# Nanobody design review: an archaeal phosphoesterase

Target, a phosphoesterase from Archaea: MHHANQLYKNLKMIILVLSDTHASDLSDLPPRIVAEIKGAELILHAGDYTTKKLLAQLREQADFKGVHGNMDPPELKSELPAHTIVEVQGFKIGITHPAEGGSPFGLKRRAKSKLAEELDVILYGHSHTPVSEREGNTLYLNPGSATGTFPARYKTYGLLRITDTVEGEIVRI

Starting nanobody, numbered sequentially along the chain: QLQLVESGGGLVQAGGSMRLSCAASRNISFTYRGWHRQAPGKQRELVAKIFGRKTDYADSVKGRFTISRDNTKNTVYLQMNSLKVEDTAVYYCAALFYYKMEFYWGQGTQVTVSS

Backbone model:
Amino acid sequence: MHHANQLYKNLKMIILVLSDTHASDLSDLPPRIVAEIKGAELILHAGDYTTKKLLAQLREQADFKGVHGNMDPPELKSELPAHTIVEVQGFKIGITHPAEGGSPFGLKRRAKSKLAEELDVILYGHSHTPVSEREGNTLYLNPGSATGTFPARYKTYGLLRITDTVEGEIVRI
Amino acid sequence: QLQLVESGGGLVQAGGSMRLSCAASRNISFTYRGWHRQAPGKQRELVAKIFGRKTDYADSVKGRFTISRDNTKNTVYLQMNSLKVEDTAVYYCAALFYYKMEFYWGQGTQVTVSS
């Protein structure tokens, strides 16, 4: 068994994390993000796509898990869960779009309250404000808005880098 | 707990083909899965591994073996073509979880290639 571990040495998994895209299709996204989507193996989306066409395009490019957000039309809300938990390489990643309440304060607490278990990562959207920070054993990641839709100040996306740990990164375009 | 169950092994003539299956007892779609083999008196060696759409193969099987997956069945496959006598081994499927670097193995299935 020890020799098998050496054969998998130096492996790294990178997950593309998007939220609050508010797009009709891929052409509404920055070219940098379209390139990331086309190279991605797994895409996680924290809600507010806001079209079925964009959702279909994302699913064509990579393995995909996502939730709906407050601005998504009924057809997306019926197709996607309000929140979900995904296991990736043994890490538990919760995804939610915590839309109730207008204040950015308490948003992380609201995101956690929608997810019923201890998690390694909580991905959330809604605020359009990118966040990558660890509180206790949990990484909180909000990728911000890929299109820079108000109230976002920048176009951003997230990356999760999985080794024997999980690390988050926000990329500003 | 996770259980991995191989099937599809047996006896095959050199130059023939065989397909192995490895069913997982639960959804582990986003883990590294792989096939290893162990010939008598040899160490277990990697044959093929898969994660998402990325695959990798041992040099000795490139072009002859194909690893694939069906996430709806929690199953990974190894299609073995142009089999050679030196492919004779017990074949084990594996799952690797980076969380705590945990490996899970099936019990193995014998593949015997006759000349």

All structures and outcomes were computed rather than measured, each effect reflecting a model's assessment of the predicted interface.

## The CDR2 salt bridge and the CDR3 loop

K54S, in CDR2, was predicted to be deleterious, so the starting design remained the incumbent. The binder's Lys54 had lain against target Glu41 and formed a salt bridge with it. With serine, the model could not place the nanobody reliably, perhaps because a short, uncharged side chain cannot keep that pairing.

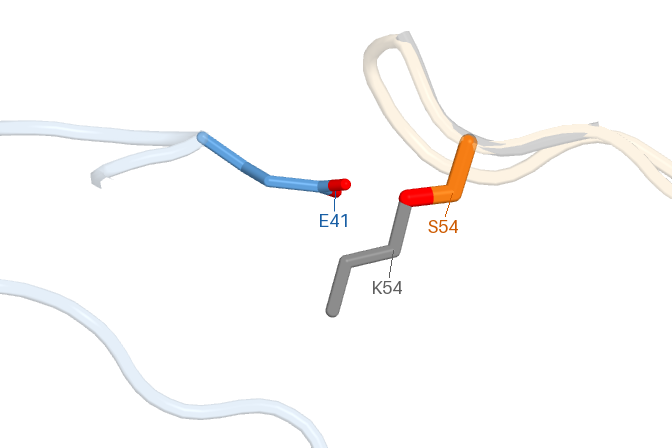
K54S overlaid on the incumbent's pose near target Glu41, with the old side chain gray, the new one orange and the target blue. Only one of the repeated predictions is pictured each time, with dashes for its possible hydrogen bonds; the text goes by what most predictions agree on, which may be fewer bonds.

Y98L, in CDR3, outperformed the incumbent in silico and was carried forward. Leucine gave up the tyrosine's hydrogen bond to the backbone of target Leu11, but still touched Gln89, Ile162 and Thr163. Its backbone stayed paired with Gln89 and made a further hydrogen bond to that residue. Elsewhere, binder Tyr32 gained a hydrogen bond to the target's Lys12 backbone, and binder Phe51 reached target Glu41. The smaller side chain may have let the loops settle more closely.

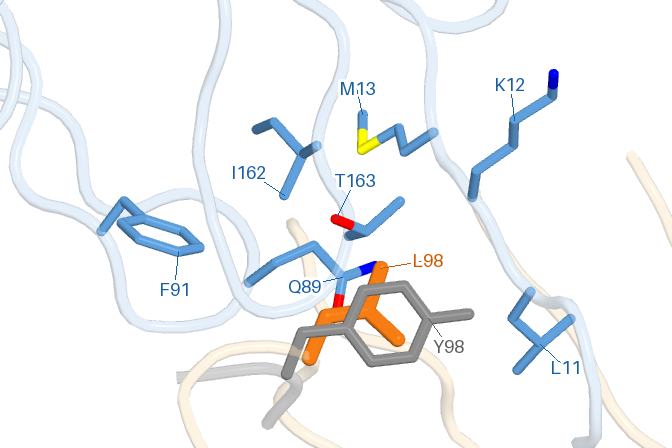
Y98L among target Leu11, Gln89, Ile162 and Thr163.

Predicted binding was much weaker with the neighboring substitution F97L, which was dropped. Binder Phe97 had rested on target Gln89 and Gly90, and the leucine candidate had no dependable binding mode. A flat ring probably covers this stretch of loop better than a branched side chain.

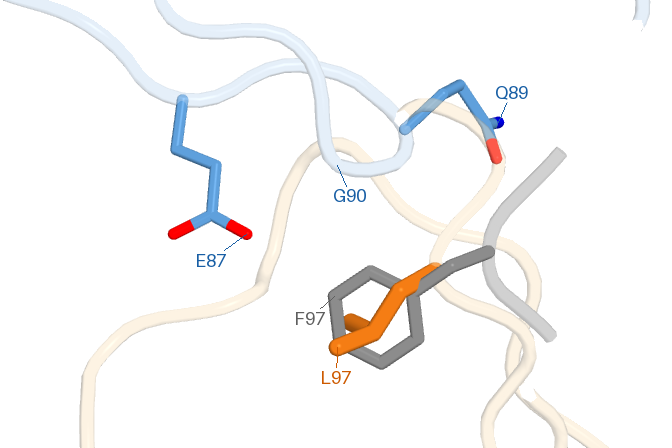
F97L superimposed on the incumbent's pose, beside target Glu87, Gln89 and Gly90.

F97S+Y99V was computed to be strongly unfavorable. It removed both the binder's Phe97 ring and its Tyr99 ring, which had contacted target Gly90 and Phe91, and the complex became uncertain. Lost aromatic surface is a plausible cause, though neither substitution was tested alone.

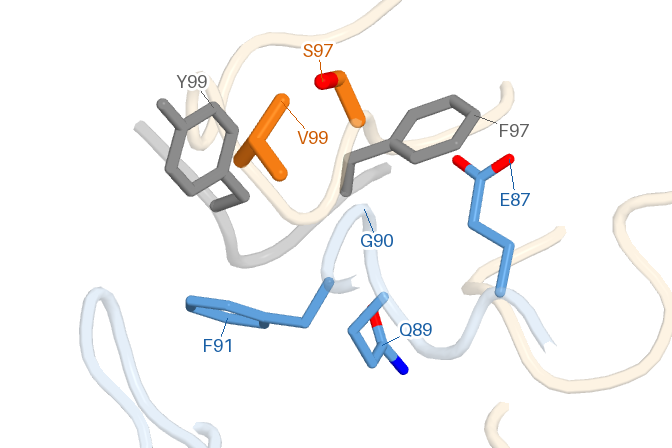
F97S+Y99V laid onto the incumbent's pose, with target Glu87, Gln89, Gly90 and Phe91.

## CDR1 and CDR3 around target Gln89

The CDR1 candidate F30S was far less likely to bind, by the model. Binder Phe30 had sat against Leu42, Asp63, Lys65, Val86 and Val88 on the target's strands, while its backbone bonded to that of Gln89. Serine offers little to cover this partly hydrophobic patch, which may explain why no convincing pose emerged.

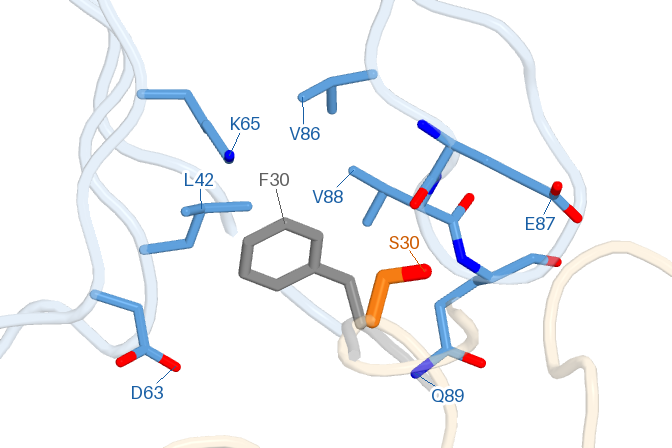
F30S placed on the incumbent's pose, facing target Leu42, Asp63, Lys65, Val86 and Val88.

Y99D, in CDR3, underperformed by a wide margin in silico. Binder Tyr99 had paired its backbone with target Gln89 and covered Gly90 and Phe91, whereas aspartate only grazed Glu87. The hydrogen bonds gained with Y98L also disappeared, as did the contact between binder Leu98 and target Ile162. A negative charge may be poorly tolerated near the target's acidic Glu87 and Asp120.

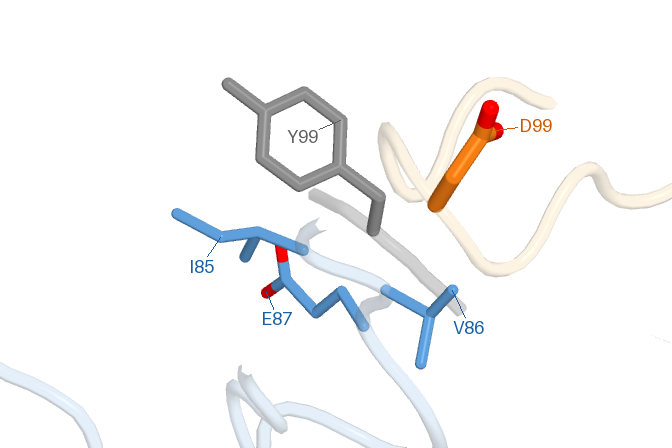
Y99D near target Ile85, Val86 and Glu87, with the incumbent laid onto the new pose.

## The CDR2 edge, from target Glu41 to Tyr8

G52Y+K54N weakened predicted binding. Binder Gly52 had only brushed target Asp63, and neither new residue held a consistent contact, so the Glu41 salt bridge was gone. The nanobody shifted: its Phe30 left target Leu42 and Asp63 for Glu36 and Gly39, and its Arg26 parted from target Glu87. Added bulk, lost charge or both could have been responsible.

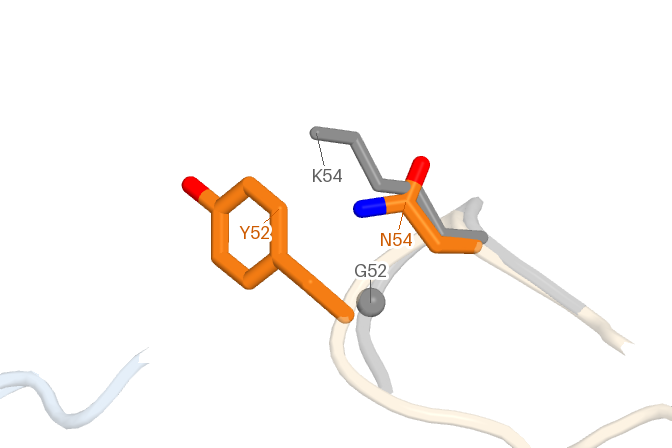
G52Y+K54N with the incumbent laid onto the new pose and no target residue close enough to draw.

K54R was predicted to be neutral, and lysine was retained. Arginine reproduced both the packing and the salt bridge with target Glu41. Alongside the serine and asparagine candidates, this suggested that the position favors a long, positively charged side chain.

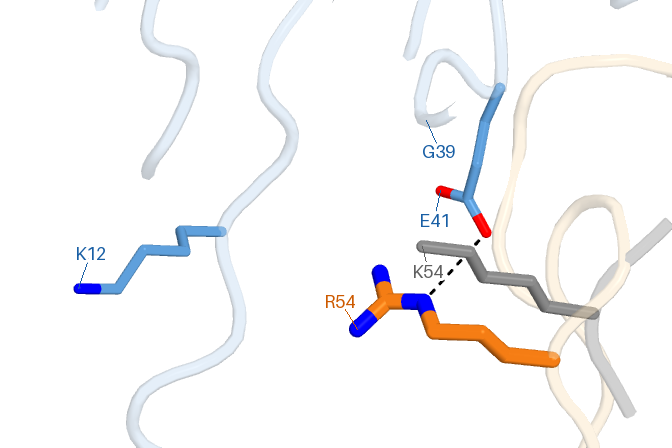
K54R beside target Lys12, Gly39 and Glu41.

K49M left predicted binding about the same and was not adopted. Methionine lay against target Tyr8 as lysine had, implying that the aliphatic chain mattered more than the charge. Binder Arg53 gained contacts with target Ala40 and Glu41, while binder Phe51 and Lys54 lost their packing on Glu41.

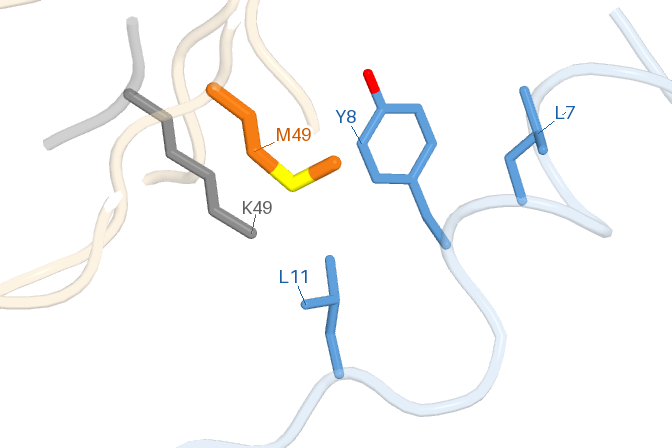
K49M next to target Leu7, Tyr8 and Leu11.

## Position 30 and the target's strands

F30P+F97Y was predicted to be highly deleterious. The model found no reliable arrangement for this candidate. Proline removed the binder's ring from the target's Leu42, Val86 and Val88 patch and, lacking an amide hydrogen, may have disturbed backbone pairing with Gln89. The effect of the added hydroxyl at binder position 97 could not be separated out.

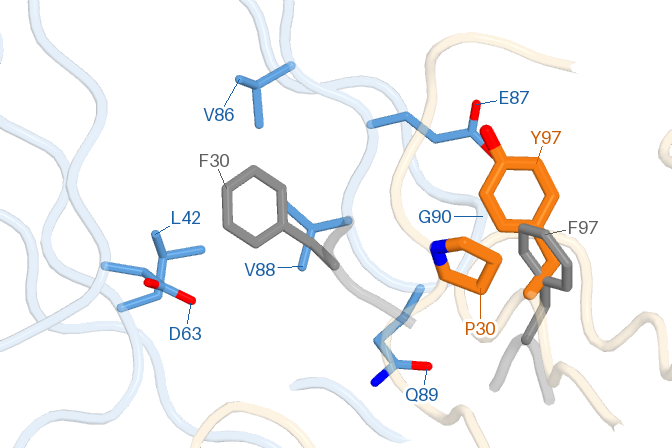
F30P+F97Y overlaid on the incumbent's pose, with target Leu42, Val86, Val88, Gln89 and Gly90.

F30L greatly underperformed the incumbent in silico. Leucine preserved the hydrophobic character of binder Phe30, yet its placement on the target's strands was unresolved. Hydrophobicity alone therefore seemed insufficient, pointing to the ring's size or flat shape.

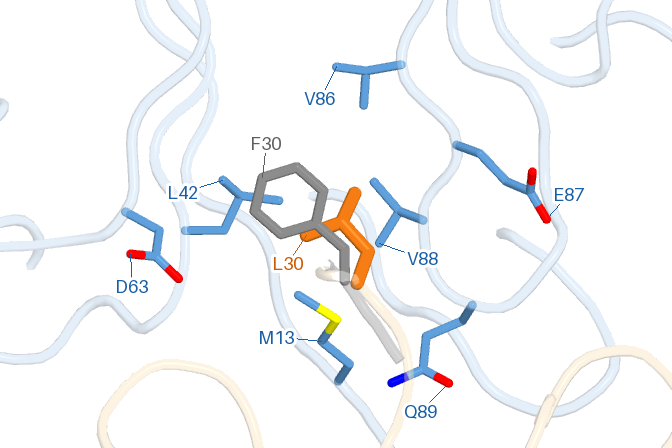
F30L on the incumbent's pose, among target Met13, Leu42, Val86 and Val88.

With F30N, predicted binding was far weaker, and the incumbent again stood. A small polar amide replaced the ring that had covered target Leu42, Val86 and Val88, and no trustworthy complex resulted. Every replacement tried here was consistent with a need for a large aromatic group.

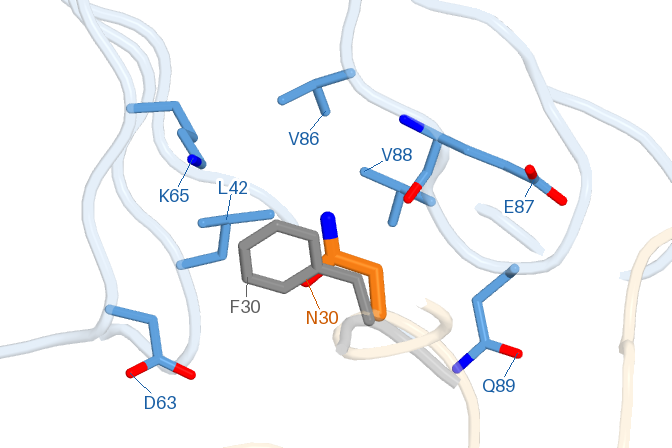
F30N superimposed on the incumbent's pose, near target Leu42, Asp63, Lys65, Val86 and Val88.

## The CDR3 rim and the target's N-terminal region

Y99K was computed to be favorable and joined Y98L in the incumbent. Lysine kept the backbone pairing with target Gln89 and the contacts with Gly90 and Phe91, while adding a salt bridge to Asp120. Its long chain apparently stood in for the ring, and the opposite result with aspartate supported a preference for positive charge.

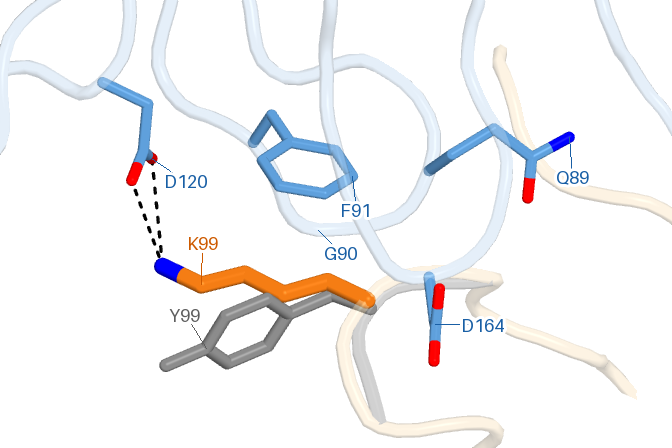
Y99K with target Gln89, Gly90, Phe91, Asp120 and Asp164.

F51L+L96Y was predicted to be beneficial, and both substitutions were kept. In CDR2, Leu51 still touched target Met13 but no longer reached Glu41. In CDR3, Tyr96 lay against target Tyr8, as leucine had. Binder Tyr32 also gained contact with Tyr8, and binder Leu98 with target Lys12. A snugger aromatic cluster around Tyr8 is one possible explanation, but neither substitution can be credited alone.

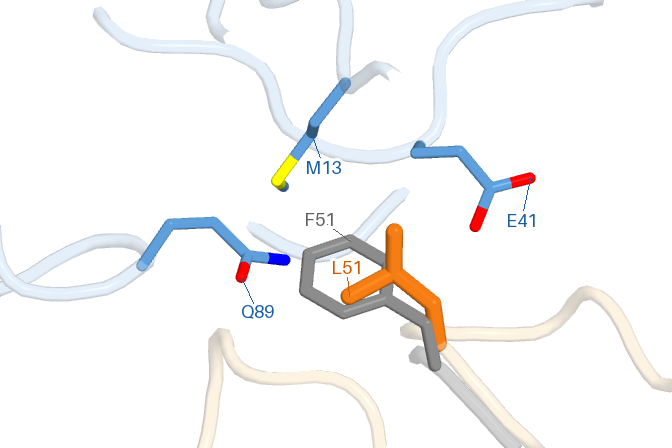
F51L near target Met13, Glu41 and Gln89.

The CDR1 pair R26H+Y32I made binding less likely, by the model, and was rejected. Histidine made no lasting contact in place of the arginine's salt bridge to target Glu87. Isoleucine still touched target Tyr8 and Leu11, but lost the tyrosine's contact with Gln89 and its hydrogen bond to the Lys12 backbone. The losses at either position could account for the decline.

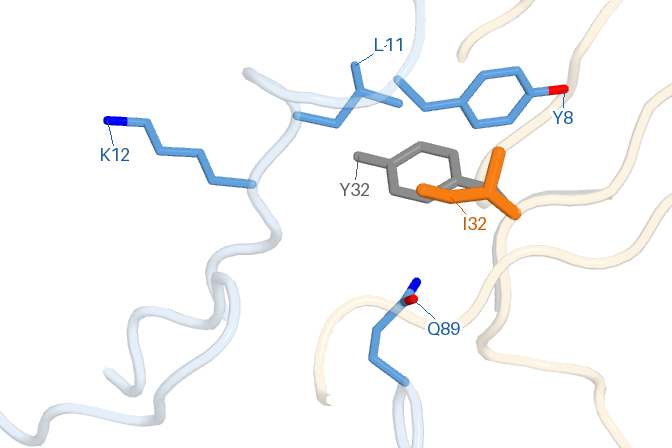
Y32I among target Tyr8, Leu11, Lys12 and Gln89.

## The whole interface

The best design carried F51L+L96Y+Y98L+Y99K. It far outperformed the starting nanobody in silico, and its interface was modelled with confidence.

Final sequence: QLQLVESGGGLVQAGGSMRLSCAASRNISFTYRGWHRQAPGKQRELVAKILGRKTDYADSVKGRFTISRDNTKNTVYLQMNSLKVEDTAVYYCAAYFLKKMEFYWGQGTQVTVSS

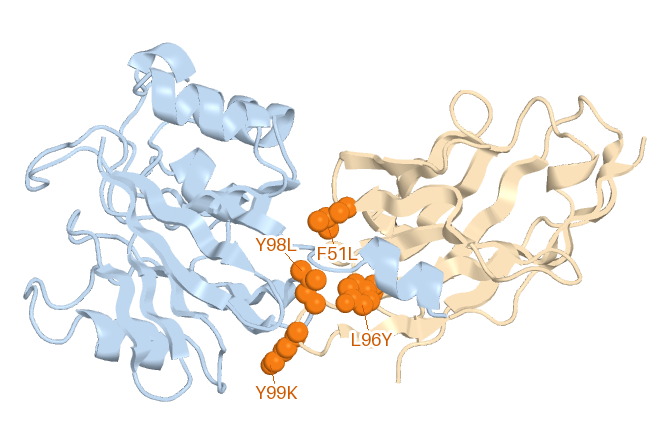
The final complex, with the target pale blue, the binder pale orange and the side chains that differ from the start as orange spheres.

The predictions favored a binder organized around target Gln89, with backbone hydrogen bonds from binder positions 30, 98 and 99. They strongly preferred phenylalanine at 30, over the target's strands, and at 97, against the Gln89 loop. Leucine suited position 98 better than tyrosine did.

Around that core, the model favored long, positive side chains facing the target's acids: lysine at 99 for Asp120, and lysine or arginine at 54 for Glu41. Binder Arg26 with Tyr32, and Leu51 with Tyr96, were supported only as pairs. Position 49 accepted either lysine or methionine against target Tyr8.

The predictions argued against nonaromatic residues at 30 or 97, even leucine, against aspartate at 99, and against short, uncharged side chains at 54.